User: The target is a cytotoxin from Desulfitobacteriaceae, possibly a single domain of it: MTLKIYNRSKRFDRNFKKLPQGIKDAFYNQFKKFHTSHPTMHPSLRVKGVQGKKGIYEMTVTMDVRATFEYIEDGVLFRNIGSHDETIKNA

The starting design is an 86-residue minibinder: MREDIDIILLKLLWNLWSKISEARAAPSLSEKRAIRAQMEREIERTRERIKANATPEQLPSAIARLRALRDRARRAIAEIIRAHLQ

Predicted starting complex, target first:
Amino acid sequence: MTLKIYNRSKRFDRNFKKLPQGIKDAFYNQFKKFHTSHPTMHPSLRVKGVQGKKGIYEMTVTMDVRATFEYIEDGVLFRNIGSHDETIKNA
Amino acid sequence: MREDIDIILLKLLWNLWSKISEARAAPSLSEKRAIRAQMEREIERTRERIKANATPEQLPSAIARLRALRDRARRAIAEIIRAHLQ
Repeated sequence: MTLKIYNRSKRFDRNFKKLPQGIKDAFYNQFKKFHTSHPTMHPSLRVKGVQGKKGIYEMTVTMDVRATFEYIEDGVLFRNIGSHDETIKNA
Repeated sequence: MREDIDIILLKLLWNLWSKISEARAAPSLSEKRAIRAQMEREIERTRERIKANATPEQLPSAIARLRALRDRARRAIAEIIRAHLQ
């Protein structure tokens, strides 16, 4: 029910470190919505499944930036973050 | 203007689990222990930020949430170190 664990892949961490600070701040604001609104999921997150990748979901960070994740026991694993097309291709 | 307590605690959660991931990957016991020390410093800095930003009404809940995160992170890093010693 309440998400307690937020793991990250190595790809997510590498890509996140490279993001401009303004995008990192946008991620933290979306992450707050993610955490506080789960499981209903705030509309601005635009959470949806990634086509062709069972159990993998995408969320919106900004108009141009997406993050992908999957559910794990008591939480999520964030898998990728970056430009829309690259992030979905390497979800 | 007061910093958002939810954001402060979510950044701690985020940062602690990044350090746990680093500790799992670290090849030496010395590095794992250094990461544990970094985690303890981050927890203490967060406690100070909570005290600086929380209203009296927020403070008890914020400290309880901090303690829960601290205890979970301590268990996780202790397990990583214990597994290394086997």

How does it sit on the target?

Model: Mainly through its first helix. Binder Trp14 lies among target Arg8, Phe12, Phe27, Tyr28, Phe31 and Phe78. Binder Asp6, Ile7 and Leu10 gather around target Lys32, which forms a salt bridge with Asp4 in the preceding binder loop, and binder Lys11 rests against target Tyr28.

Along a target strand, binder Leu13 meets Tyr6, Trp17 meets Ile5, and Ser18 hydrogen-bonds to Arg8. From the binder's third helix, Arg72 reaches target Lys4. All structures and effects here are computed rather than measured, with each effect resting on a model's rating of the interface.

User: What does Lys11→Tyr do in the first helix?

Model: Predicted affinity is much lower. Lysine lies against target Tyr28, whereas the tyrosine variant cannot be placed reliably. A flexible chain with a positive tip may suit that aromatic ring better than a second ring does.

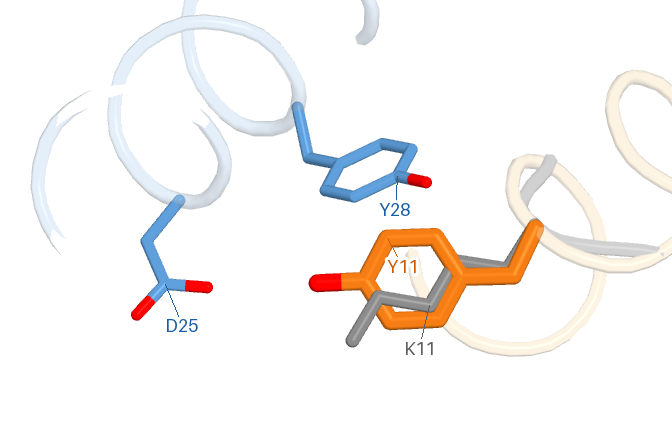
Lys11→Tyr overlaid on the earlier pose, with the old side chain gray, the new one orange, and target Asp25 and Tyr28 blue. Dashes in these pictures mark polar contacts in a single prediction; some don't hold up in repeat predictions, and the text doesn't count them.

User: And Lys11→Phe?

Model: This swap is predicted to impair binding. Again no dependable pose emerges to show what replaces the contact with target Tyr28. Phenylalanine lacks tyrosine's hydroxyl, so that group is unlikely to be the whole problem.

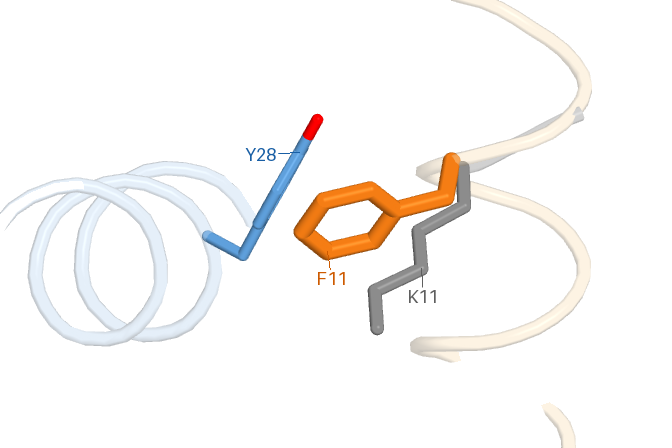
Lys11→Phe overlaid on the earlier pose, beside target Tyr28.

User: What about Lys11→Glu?

Model: The calculation disfavors it. Glutamate puts a shorter, oppositely charged side chain where lysine meets target Tyr28. The binder's placement is uncertain, but the outcome suggests that being polar is not enough.

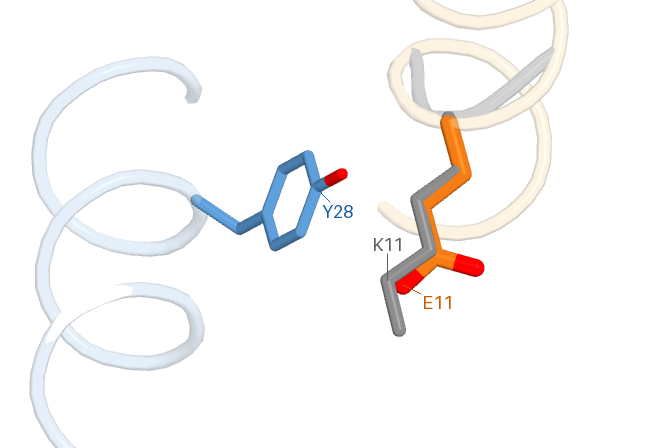
Lys11→Glu superimposed on the earlier pose, with target Tyr28.

User: How does Lys11→Leu fare?

Model: It is predicted to bind far more weakly. Leucine offers target Tyr28 hydrocarbon without lysine's reach or charge, which may be the trouble, though there is no trustworthy pose to confirm it. Lys11 stays.

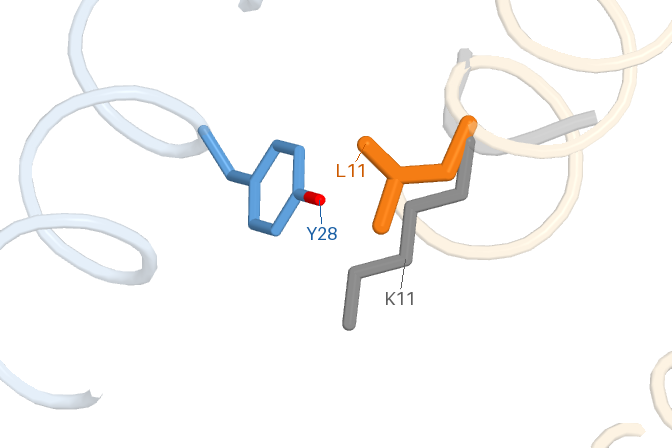
Lys11→Leu near target Tyr28.

User: What happens with Ile7→Leu, a turn earlier?

Model: Predicted affinity is about the same. Isoleucine leans on target Lys32, while leucine leans on target Tyr28. These similar hydrophobic side chains seem to trade one contact for a comparable one, and the working design, meaning the best so far, keeps Ile7.

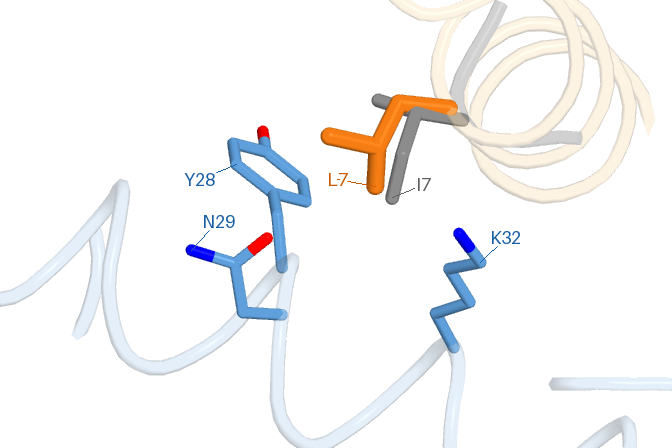
Ile7→Leu with target Tyr28, Asn29 and Lys32.

User: And Asp4→Ser, in the loop?

Model: Predicted affinity is lower. Aspartate pairs with the positive charge of target Lys32, and neutral serine cannot make that salt bridge. This is a plausible cause, although the variant has no well-defined pose.

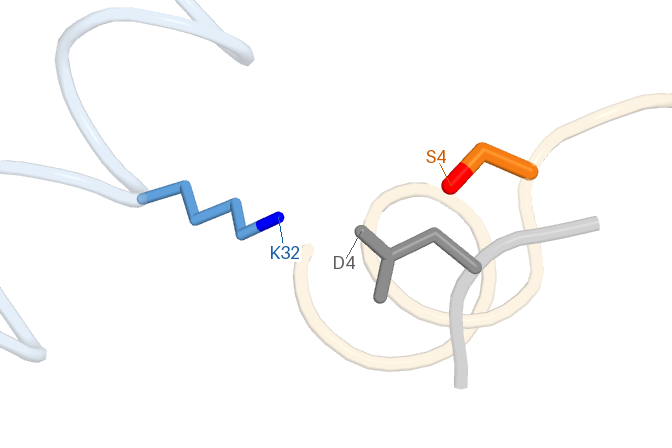
Asp4→Ser beside target Lys32.

User: What does the Leu10→Tyr trial show?

Model: The calculation has no clear preference. Tyrosine keeps leucine's contacts with target Phe31, Lys32 and His35 and adds Thr36. Elsewhere, binder Ile7 gains target Asn29, binder Leu13 gains target Phe31, and the backbone of binder Trp17 hydrogen-bonds to target Arg8. Extra contacts need not raise predicted affinity, and Leu10 remains.

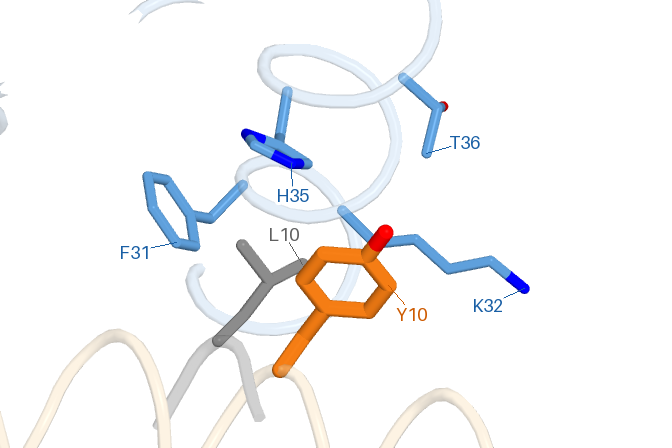
Leu10→Tyr among target Phe31, Lys32, His35 and Thr36.

User: How about Trp14→Phe?

Model: It is predicted to improve binding, and it enters the working design. Phenylalanine still touches target Arg8, Phe12, Phe27, Phe31 and Phe78, and exchanges Tyr28 for Tyr6. The position's backbone hydrogen bond to target Arg8 disappears, while binder Asn15 gains a hydrogen bond to that arginine. The smaller ring may settle more easily into this aromatic pocket.

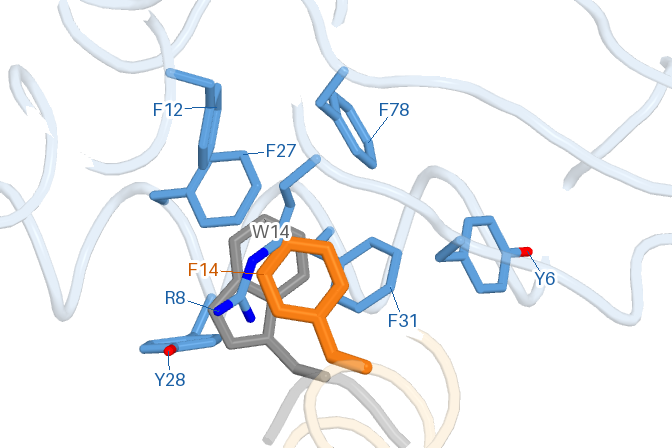
Trp14→Phe among target Tyr6, Arg8, Phe12, Phe27, Tyr28, Phe31 and Phe78.

User: What does Leu13→Ser do next door?

Model: Predicted binding is essentially unchanged. Leucine rests on target Tyr6, whereas serine only grazes Lys4 and Tyr6. Binder Leu10 picks up target Tyr6, and binder Phe14 and Trp17 reach target Asn7. Meanwhile, binder Ile7 leaves target Lys32, and binder Arg72 loses its hydrogen bond to target Lys4. These shifts may cancel out, and Leu13 is kept.

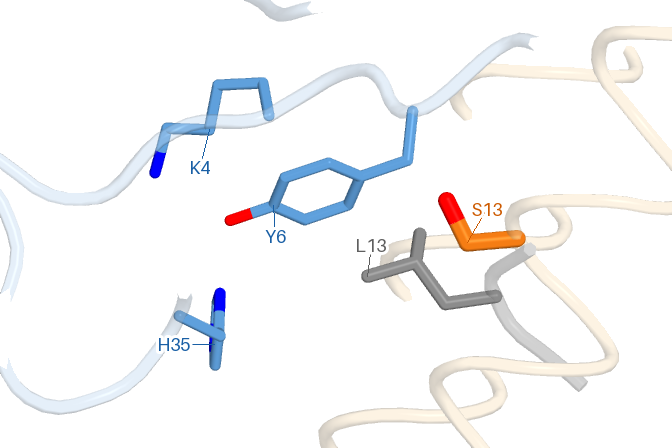
Leu13→Ser with target Lys4, Tyr6 and His35.

User: And Asp6→Ser, early in the first helix?

Model: The calculation strongly disfavors it. In the working design, Asp6 both lies against target Lys32 and forms a salt bridge with it. The serine variant finds no reliable placement, perhaps because that charge pairing is gone.

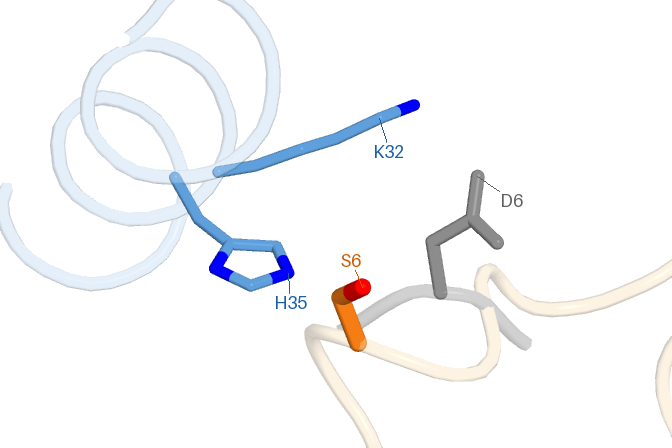
Asp6→Ser near target Lys32 and His35.

User: What about Asp6→Asn?

Model: Predicted affinity is far lower here too. The pose is uncertain, but the comparison is useful: asparagine nearly matches aspartate in size and can hydrogen-bond, yet carries no charge. Together, the two swaps suggest that a negative charge facing target Lys32 is what matters, and Asp6 stays.

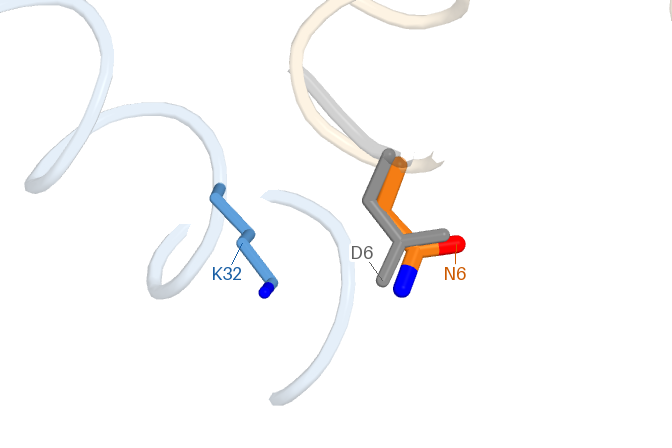
Asp6→Asn beside target Lys32.

User: How does Ser18→Gln turn out, farther along that helix?

Model: The variant is predicted to bind more tightly and becomes the working design. Ser18 by now only brushes target Asn7 and Arg8. Glutamine lies against Arg8 and hydrogen-bonds to its backbone, so its extra length probably helps it span the gap.

Binder Ile7 also gains target Asn29, and the backbone of binder Phe14 bonds to target Arg8, while binder Asn15 loses its bond there.

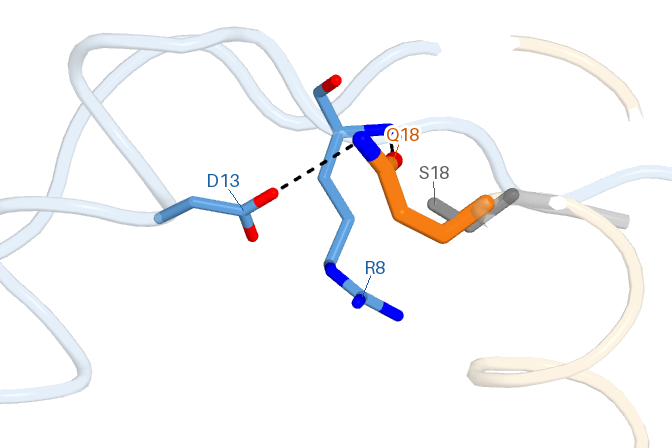
Ser18→Gln with target Arg8 and Asp13.

User: What is the effect of Phe14→Asp?

Model: It is predicted to impair binding severely. Phenylalanine fills the target's aromatic pocket, while the aspartate variant cannot be positioned with confidence. Burying a small charged group among those rings would probably cost both hydrophobic contact and favorable interactions with water.

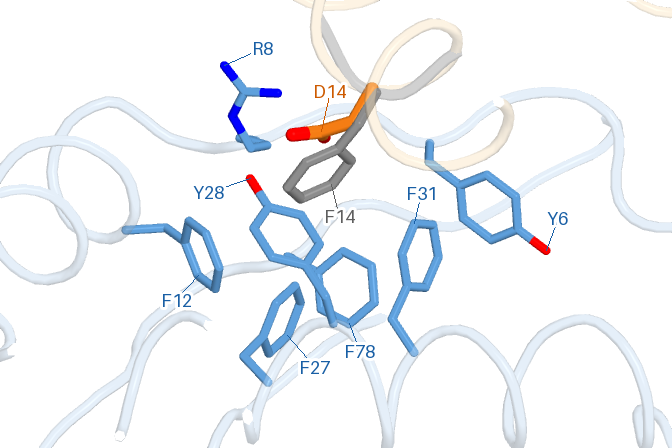
Phe14→Asp overlaid on the earlier pose, among target Tyr6, Arg8, Phe12, Phe27, Tyr28, Phe31 and Phe78.

User: And Trp17→Gly?

Model: This variant is predicted to bind more weakly. Tryptophan's contact with target Ile5 vanishes, although the glycine backbone hydrogen-bonds to target Arg8. Binder Ile7 also loses target Asn29, binder Phe14 loses target Tyr6, and binder Gln18 loses its bond to the Arg8 backbone. Glycine has no side chain to cover the strand and may loosen the helix as well. Trp17 is retained.

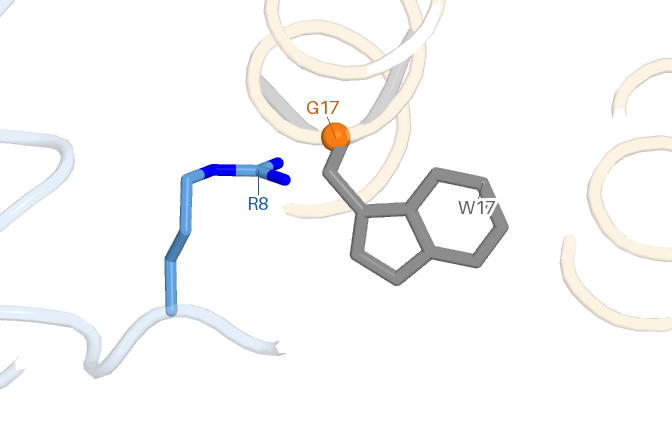
Trp17→Gly near target Arg8, with the old binder overlaid on the new pose.

User: What comes of Phe14→Met?

Model: Predicted affinity is much higher, and the swap is carried forward. Methionine keeps target Tyr6, Arg8, Phe31 and Phe78 but gives up Phe12, Phe27, Tyr28 and the backbone hydrogen bond to Arg8. Binder Asn15 regains its bond to that arginine. A flexible hydrophobic chain may fit more comfortably than a rigid ring, but the contacts alone do not explain so large a gain.

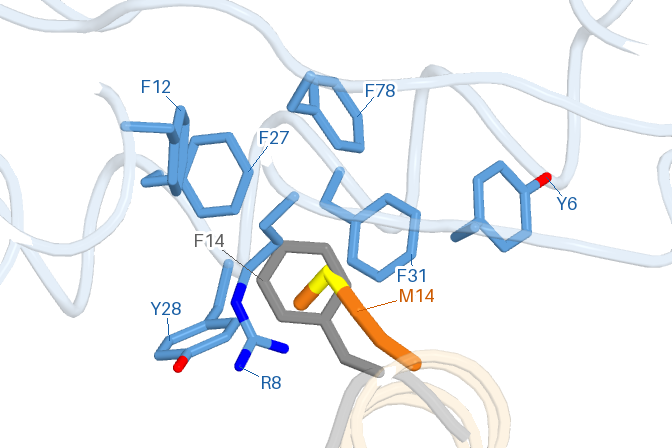
Phe14→Met with target Tyr6, Arg8, Phe12, Phe27, Tyr28, Phe31 and Phe78.

User: How does Lys11→Val compare with that design?

Model: It is heavily disfavored by the calculation. The binder takes a different pose, in which valine only skims target Arg8 and no longer has lysine's contact with Tyr28. As with the other swaps here, losing a long, positively charged side chain may be responsible.

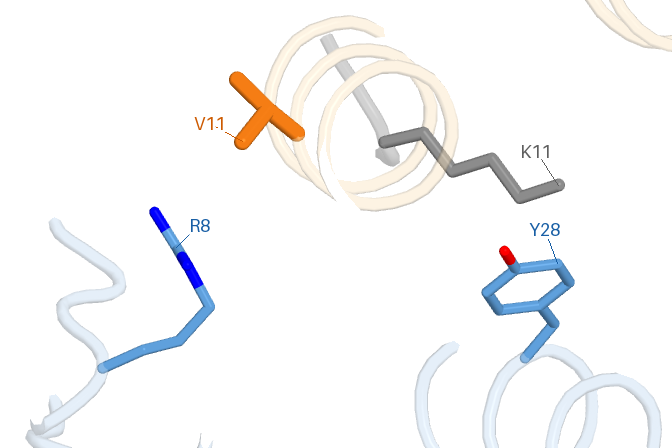
Lys11→Val with target Arg8 and Tyr28.

User: And Arg72→Lys, in the third helix?

Model: Predicted affinity is lower, so Arg72 stays. Arginine hydrogen-bonds to the backbone of target Lys4, while lysine makes no lasting contact with the target. Both are positive, so arginine's longer reach and broad hydrogen-bonding tip probably count for more than charge alone.

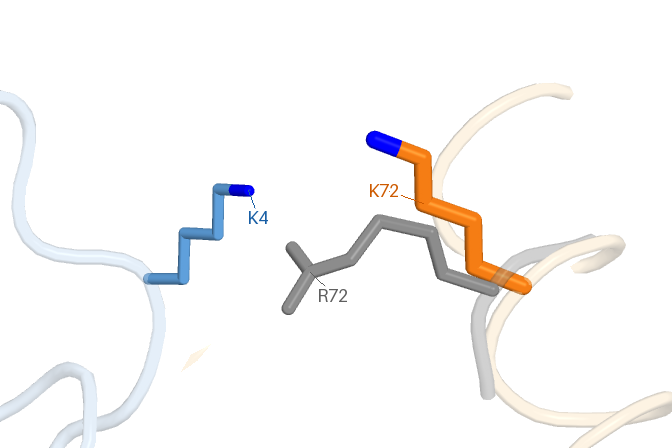
Arg72→Lys beside target Lys4.

User: Which design is best overall, and what does this target want from a binder?

Model: The best design carries Trp14→Met, reached by way of phenylalanine, and Ser18→Gln: MREDIDIILLKLLMNLWQKISEARAAPSLSEKRAIRAQMEREIERTRERIKANATPEQLPSAIARLRALRDRARRAIAEIIRAHLQ

It is predicted to bind far more tightly than the starting design, and its interface is modelled with confidence.

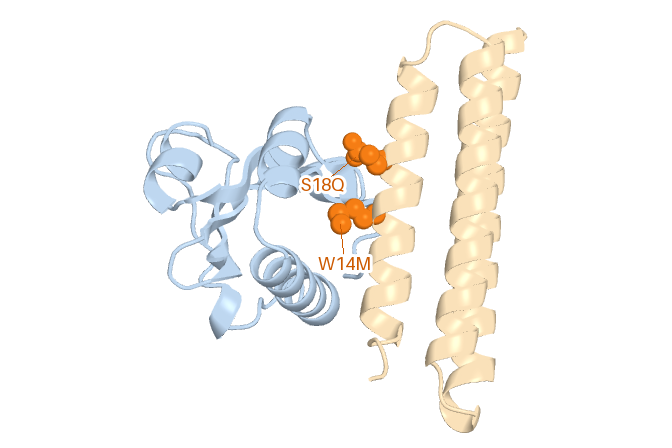
The whole final complex, with the target pale blue, the binder pale orange, and the changed side chains Met14 and Gln18 as orange spheres.

The predictions favor a helix that places a hydrophobic side chain at binder position 14 against target Tyr6, Phe31 and Phe78, with methionine ahead of phenylalanine and phenylalanine ahead of tryptophan. Along the target's helix, they favor negative charges at binder positions 4 and 6 facing Lys32, and lysine at position 11 against Tyr28. Along its strand and adjoining loop, they favor binder Trp17 over Ile5, Gln18 reaching the backbone of Arg8, and Arg72 reaching the backbone of Lys4.

Binder positions 7, 10 and 13 each tolerate the one swap tried, without a predicted gain. The changes to avoid are aspartate in the aromatic pocket, neutral replacements for Asp4 or Asp6, glycine at 17, lysine at 72, and aromatic, branched hydrophobic or acidic replacements for Lys11.